Sequence swaps in a nanobody against a carboxypeptidase regulatory-like domain

The target is the carboxypeptidase regulatory-like domain-containing protein from a Deltaproteobacteria bacterium.

Target sequence: MSFARLLAPLALLSAFTACFEKEVGCDDYAAASVQLALVNEAGDPVSGASVIATTEDGDIVCEDWDSSGVYTCGYEVSGLFVITIEAEGYDPLELELEVGLTDDECHVETVQATVVLIAPAP

Starting nanobody (both chains are numbered sequentially): QVQLQESGGGLVQAGGSLRLSCAASGRTSSINHMAWFRQTPGKEREFVAAISLEGYVTLYADSVKGRLTISRGNAKNTVSLQMNVLKPDDTAVYYCAAQSTINRKYADYWGQGTQVTVSS

Computed backbone of the complex, before any changes:
């Protein structure tokens, strides 16, 4: 994929057009595929959970790097995600979501979701 | 087959509120999520919000966070969209959708849509 220049005057390009030219290329930013905010029933963030996303390309460990309760599952991976969430003191949960691409197909459209974890009954 | 019926659309002044509702009927065992999309003339249908049928997983488009709230309805297989602080830009046909998998572009089933018009 070529990174095209802007629509500068192509007066030097003769009557032959467009067969070879590539336009604006993708930027090099990497978009997160999925971000999950895990909260309990009181709305408090839940850190320390095991969050695993299974995709066609394999399993991804979703990371909560700053212990904020927000888990990031991969970068620029599209398609079906089956995500399993296990956290001490809460019922396990599984969800499925589809990650698509932006209109120009340069990046995934990040899926951001909030998940409420439920403590088991006594 | 799943049938979706929206209700609650109408005309409202900017800054006002509306509550949309949608009920799913038919062979609903194959759906796990319900969602709202909207479309203005000349534009592609855009995702608004989705919720799992158990009510524990929600997601929103950035353009509506804090103003629109999706929730489960009182009856089985129903959802609502509470729309607050409405802007003229929220004017659109709002579609209820049913999904087996959360998807921000497509759904397995669609309602016929309900018009929301926000006057300035």
């Amino acid at each position: 994929m070529s990174f095209a220049r802007l629509l500068a005057p192509l007066a030097l390009l003769s009557a032959f057009t467009a067969c070879f030219e590539k336009e604006v290329g993708c930027d090099d930013y990497a978009a997160a595929s999925v971000q999950l905010a895990l909260v309990n029933e009181a709305g408090d963030p839940v850190s320390g959970a095991s969050v695993i996303a299974t995709t066609e390309d394999g399993d991804i460990v979703c990371e909560d790097w700053d212990s904020s309760g927000v888990y990031t599952c991969g970068y620029e991976v599209s398609g079906l995600f089956v995500i399993t969430i296990e956290a001490e003191g809460y019922d396990p949960l599984e969800l499925e979501l589809e990650v698509g691409l932006t209109d120009d197909e340069c990046h995934v459209e990040t899926v951001q979701a909030t998940v409420v974890l439920i403590a088991p009954a006594p | 087959q799943v049938q979706l019926q929206e209700s609650g659309g109408g005309l409202v002044q900017a800054g006002g509120s509306l509550r949309l509702s949608c009920a799913a009927s038919g062979r609903t065992s194959s759906i796990n999520h319900m969602a709202w999309f909207r479309q203005t003339p000349g534009k592609e249908r855009e995702f608004v919000a989705a919720i799992s049928l158990e009510g524990y997983v929600t997601l929103y488009a950035d353009s509506v966070k804090g103003r629109l709230t999706i929730s489960r309805g009182n009856a089985k297989n129903t959802v609502s969209l509470q729309m607050n602080v409405l802007k003229p830009d929220d004017t659109a046909v709002y579609y209820c959708a049913a999904q087996s998998t959360i998807n921000r572009k497509y759904a397995d089933y669609w309602g016929q849509g309900t018009q929301v018009t926000v006057s300035s």

All structures and binding effects here are computed, not measured.

Trial 1. Would passing over the binder swap I102->F mean missing a better design? Prediction: Yes, it binds better. In CDR3, I102 touches target L97, while F102 also reaches target V111. The larger ring probably covers these hydrophobic residues better, outweighing two lost hydrogen bonds: its own backbone's to target E96, and binder R104's to target T110. This variant becomes the parent, the design on which further swaps are made.

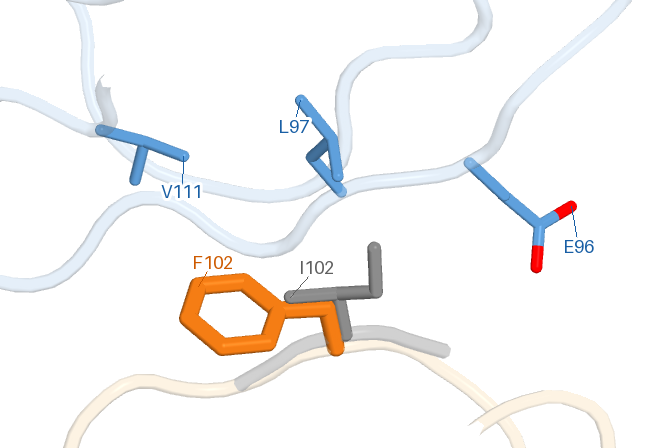
I102->F beside target E96, L97 and V111, with the old side chain gray, the new one orange and target residues blue. The close-ups each come from a single predicted structure, whose polar contacts are dashed; a bond that most other predictions lack is treated as absent in the text.

Trial 2. Is there any binding benefit from Y56->F? Prediction: No benefit, no harm. Either CDR2 residue rests against target I118 and forms a backbone hydrogen bond with target V116, so the hydroxyl seems dispensable. The parent keeps Y56.

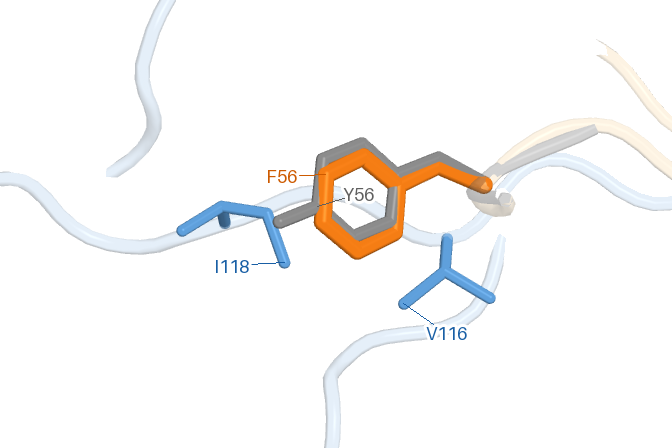
Y56->F beside target V116 and I118.

Trial 3. What affinity change is expected for N103->R? Prediction: An increase. Both CDR3 residues lie against target E98, but arginine adds a salt bridge, the likely source of the gain. Binder R104 also regains its hydrogen bond to the backbone of target T110. R103 joins the parent.

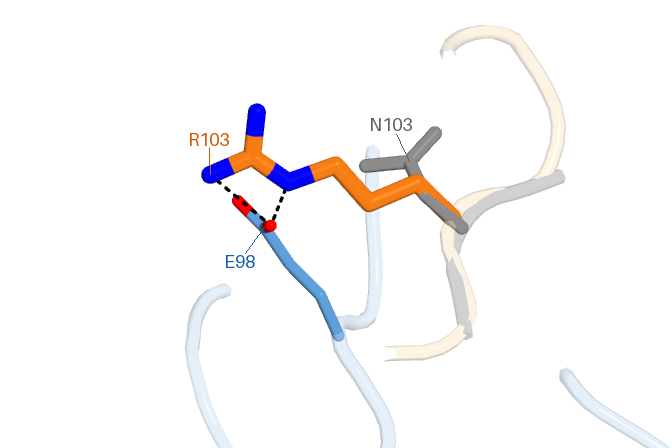
N103->R beside target E98.

Trial 4. Is T101->R deleterious to binding? Prediction: Yes, severely. T101, in CDR3, fits against target E96 and L97 and hydrogen-bonds to the glutamate. The variant cannot be placed reliably on the target; arginine may be too long here, despite the acids nearby. The parent stands.

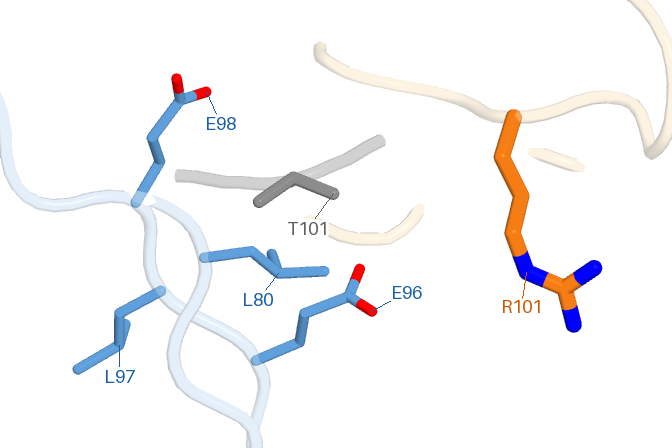
T101->R laid onto the parent's pose, with target L80, E96, L97 and E98.

Trial 5. Would dropping T101->N/R104->K from the panel mean missing a better binder? Prediction: No, binding declines sharply. In CDR3, N101 still touches target E96 but loses the hydrogen bond and the contact with target L97. R104 has a salt bridge to target E109 and a hydrogen bond to target T110, whereas the shorter K104 only grazes them. Either swap could be responsible, and neither is kept.

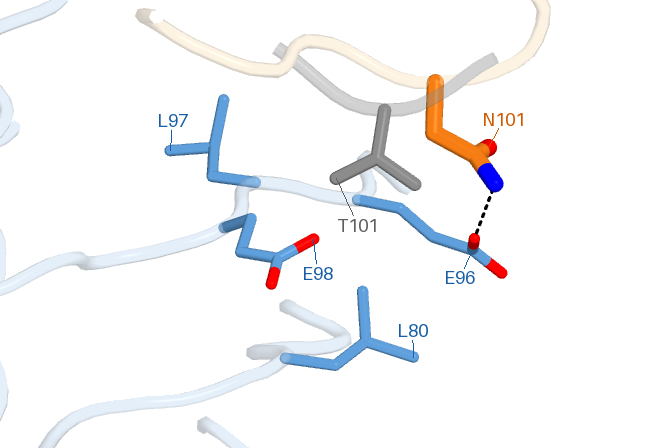
T101->N beside target L80, E96, L97 and E98.

Trial 6. Does T101->V/K105->R bring any binding benefit? Prediction: Yes, a benefit. Valine, similar in size to threonine but nonpolar, gives up the hydrogen bond to target E96 and touches target L80 as well as E96 and L97. Farther along CDR3, R105 preserves lysine's salt bridges to target D103 and E109. Better hydrophobic packing is a plausible cause, but neither swap is tested alone. Both enter the parent.

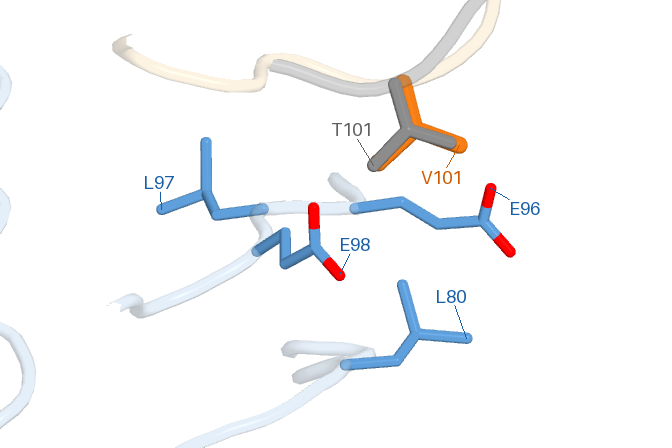
T101->V beside target L80, E96, L97 and E98.

Trial 7. How is affinity expected to change with Y56->L/L59->F? Prediction: A large decrease. In the parent's CDR2, Y56 meets target V116 and I118, and L59 sits against target A113. The variant has no dependable pose, so its contacts cannot show which swap does the damage. The parent is unchanged.

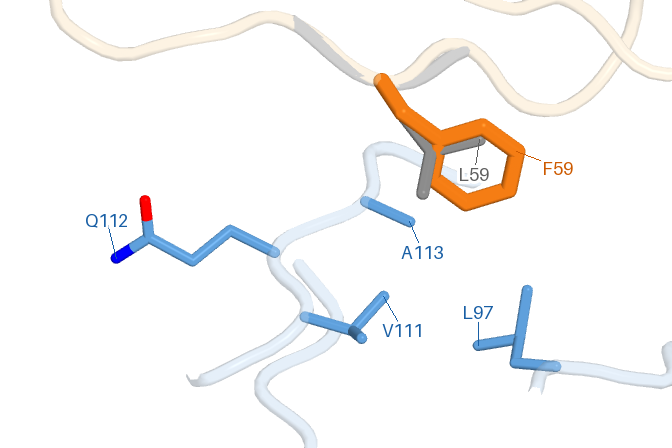
L59->F laid onto the parent's pose, with target L97, V111, Q112 and A113.

Trial 8. Does T58->N/R103->K harm binding? Prediction: Yes, greatly. N58 retains CDR2's backbone hydrogen bond with target T114, and K103 retains CDR3's packing and salt bridge with target E98. The pose shifts, but these contacts do not explain the loss. Neither swap is carried forward.

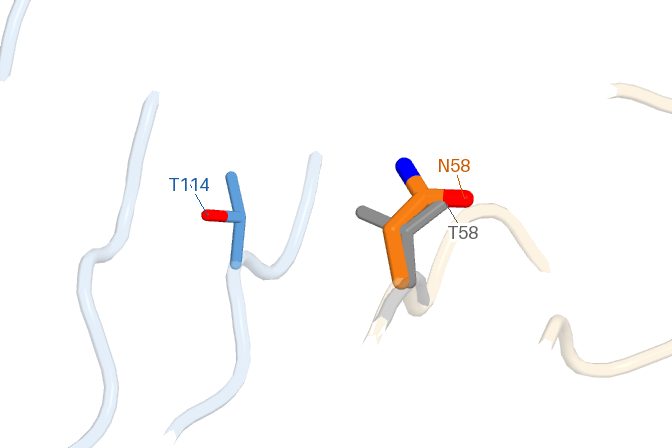
T58->N beside target T114.

Trial 9. Would skipping V101->K/F102->R mean overlooking a better binder? Prediction: No, it binds far worse. The parent's V101 and F102 together cover target L80, L97 and V111, and the variant finds no convincing pose. Two long, charged side chains probably suit this hydrophobic patch poorly, even with target E96 and E98 alongside. The parent stays.

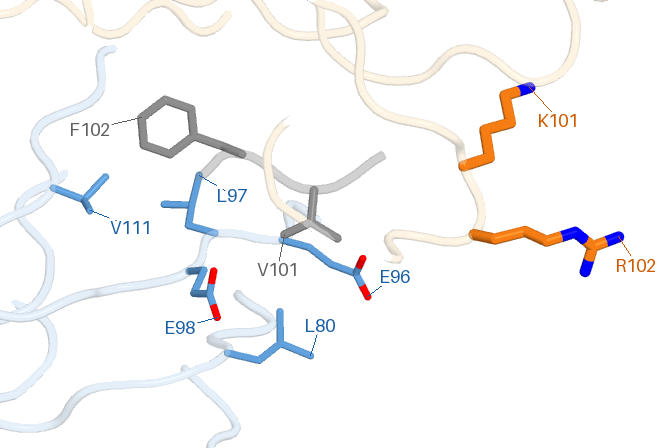
V101->K/F102->R laid onto the parent's pose, with target L80, E96, L97, E98 and V111.

Trial 10. Does binding gain anything from N32->K? Prediction: No real gain or loss. Neither residue at this CDR1 position makes lasting contact with the target, which probably explains the indifference. The parent keeps N32.

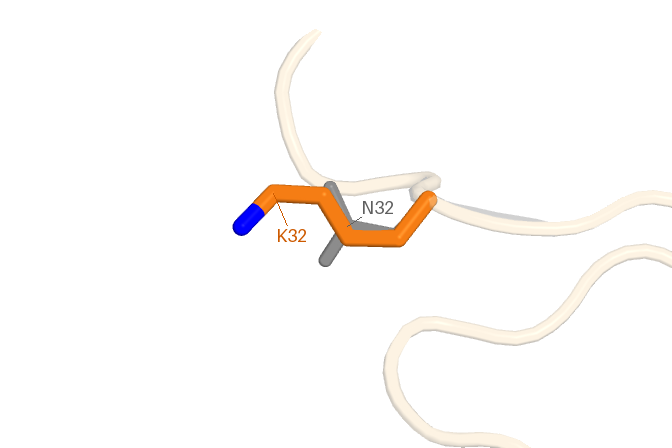
N32->K, with no target residue close enough to draw.

Trial 11. What is the expected affinity change for F102->L? Prediction: A steep decrease. Leucine still touches target L97 and makes backbone hydrogen bonds to both target E96 and E98, but it misses target V111. The ring's reach appears to matter more than the extra bond. F102 stays.

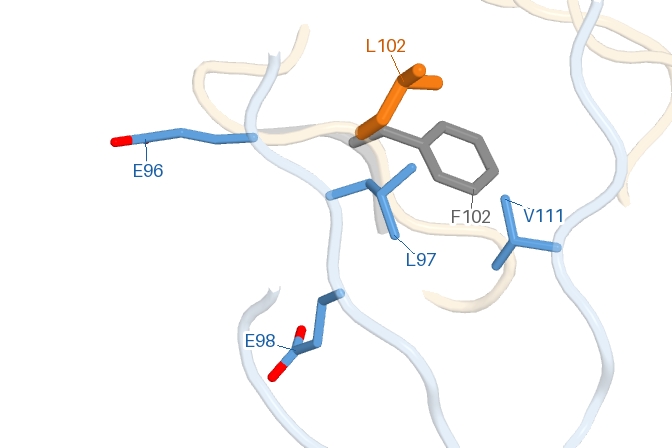
F102->L beside target E96, L97, E98 and V111.

Trial 12. Is V101->E/R103->H detrimental to binding? Prediction: Yes, strongly. E101 loses valine's contact with target L97 and brings a negative charge close to target E96 and E98. H103 touches target E98 without arginine's salt bridge. Repulsion and lost attraction may both contribute, and the parent takes neither swap.

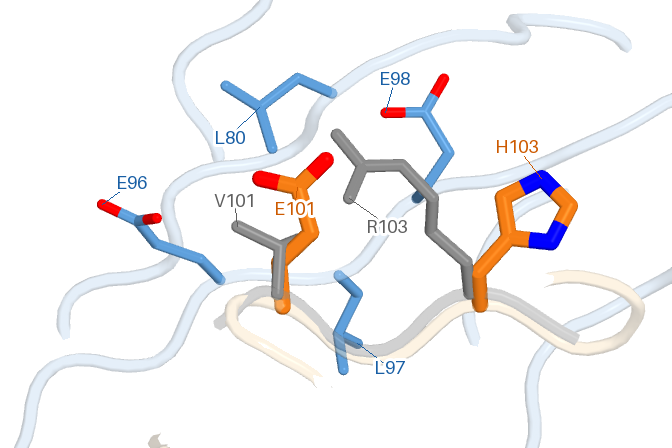
V101->E/R103->H beside target L80, E96, L97 and E98.

Trial 13. Would leaving out I31->V mean missing a better binder? Prediction: No, it binds about the same. Neither CDR1 residue consistently touches the target. Elsewhere, binder V57 loses contact with target L95 and binder F102 with target V111, at no evident cost, a caution against reading too much into one contact. The parent keeps I31.

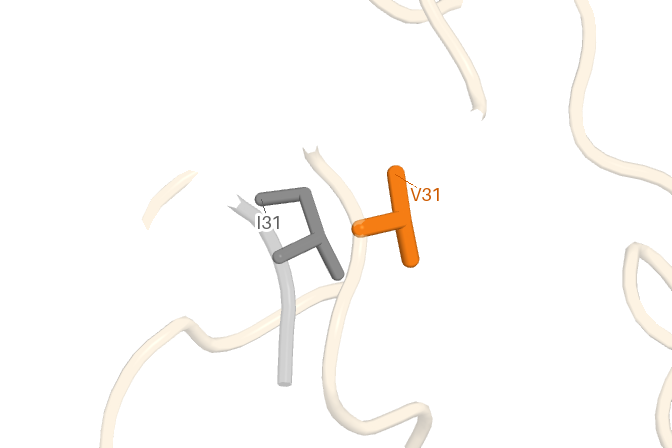
I31->V, with no target residue close enough to draw.

Trial 14. Is there a binding benefit from N32->K/Y56->L? Prediction: Yes, binding improves. K32 makes no steady contact, while L56 keeps tyrosine's backbone bond to target V116 and contact with target I118, and adds packing against target L93 and V116. Since N32->K alone is neutral, leucine's fit among these nonpolar residues probably earns the credit. That also casts suspicion on L59->F in trial 7. K32 and L56 join the parent.

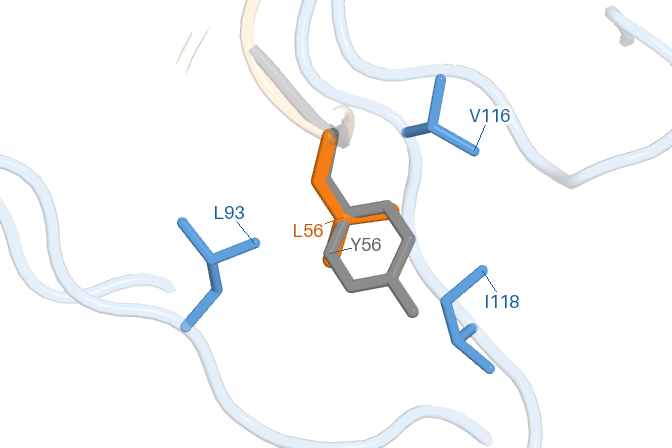
Y56->L beside target L93, V116 and I118.

Trial 15. What is F102->I expected to do to affinity? Prediction: Lower it. Restoring isoleucine recovers the backbone bond to target E96 but gives up target V111. This mirrors trial 1 and again suggests that the site prefers a large ring. The parent retains F102.

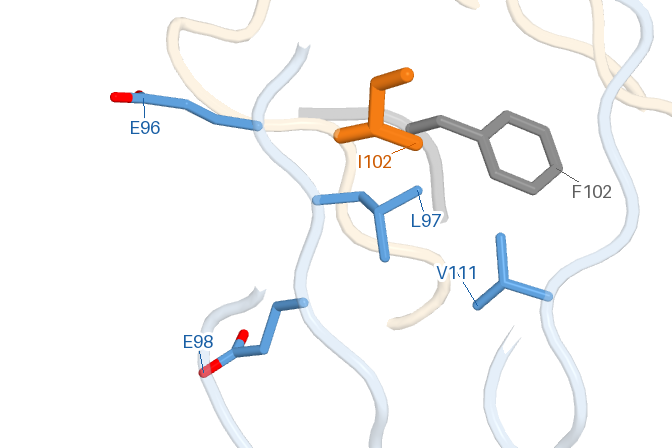
F102->I beside target E96, L97, E98 and V111.

Trial 16. Is L56->G deleterious to binding? Prediction: Yes, highly. Contacts with target L93, V116 and I118 disappear, backbone bond included, and binder framework residue K65 loses its hydrogen bond to target Q112. Glycine has no side chain to bury and may also loosen CDR2. L56 stays.

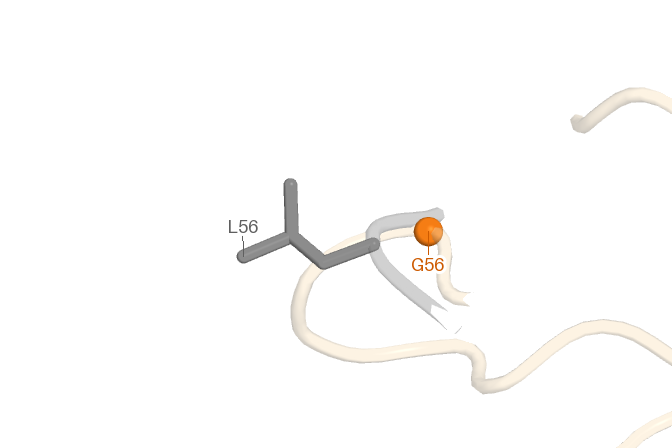
L56->G with the parent laid onto the new pose and no target residue close enough to draw.

The best design comes from trial 14 and carries N32->K/Y56->L/T101->V/I102->F/N103->R/K105->R. It is predicted to bind far better than the starting nanobody, with a confidently modelled interface.

Final sequence: QVQLQESGGGLVQAGGSLRLSCAASGRTSSIKHMAWFRQTPGKEREFVAAISLEGLVTLYADSVKGRLTISRGNAKNTVSLQMNVLKPDDTAVYYCAAQSVFRRRYADYWGQGTQVTVSS

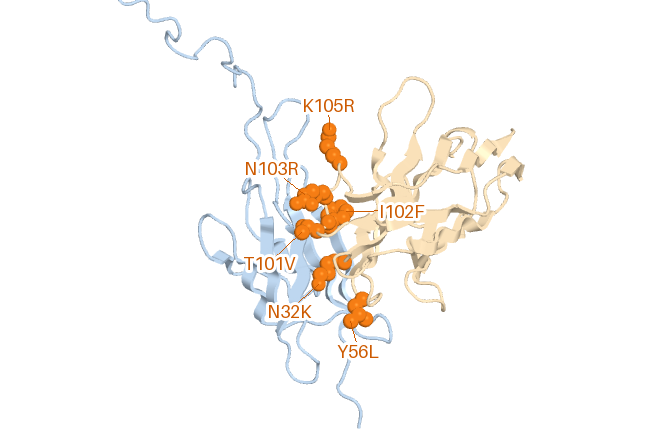
The final complex, with the target pale blue, the binder pale orange and side chains that differ from the start as orange spheres.

The predictions favor a binder that covers the target's hydrophobic strands and offers positive charge to the acids beside them. In CDR3, that means a compact residue such as valine at 101, phenylalanine at 102 against target L97 and V111, and arginine at 103 for target E98. Binder R104 rests on target E109, and a basic residue at 105 pairs with target D103 and E109.

In CDR2, they favor leucine at 56 against target L93, V116 and I118. Binder V57 and L59 extend the packing over target L95, V115 and A113, while binder T58 and framework K65 hydrogen-bond to target T114 and Q112, respectively. CDR1 positions 31 and 32 appear to matter little.

The predictions disfavor glycine at binder position 56, charged residues at 101, and leucine or isoleucine at 102. Swaps at 58, 59 and 104 also warrant caution, though each fares badly only in a pair and is never tried alone.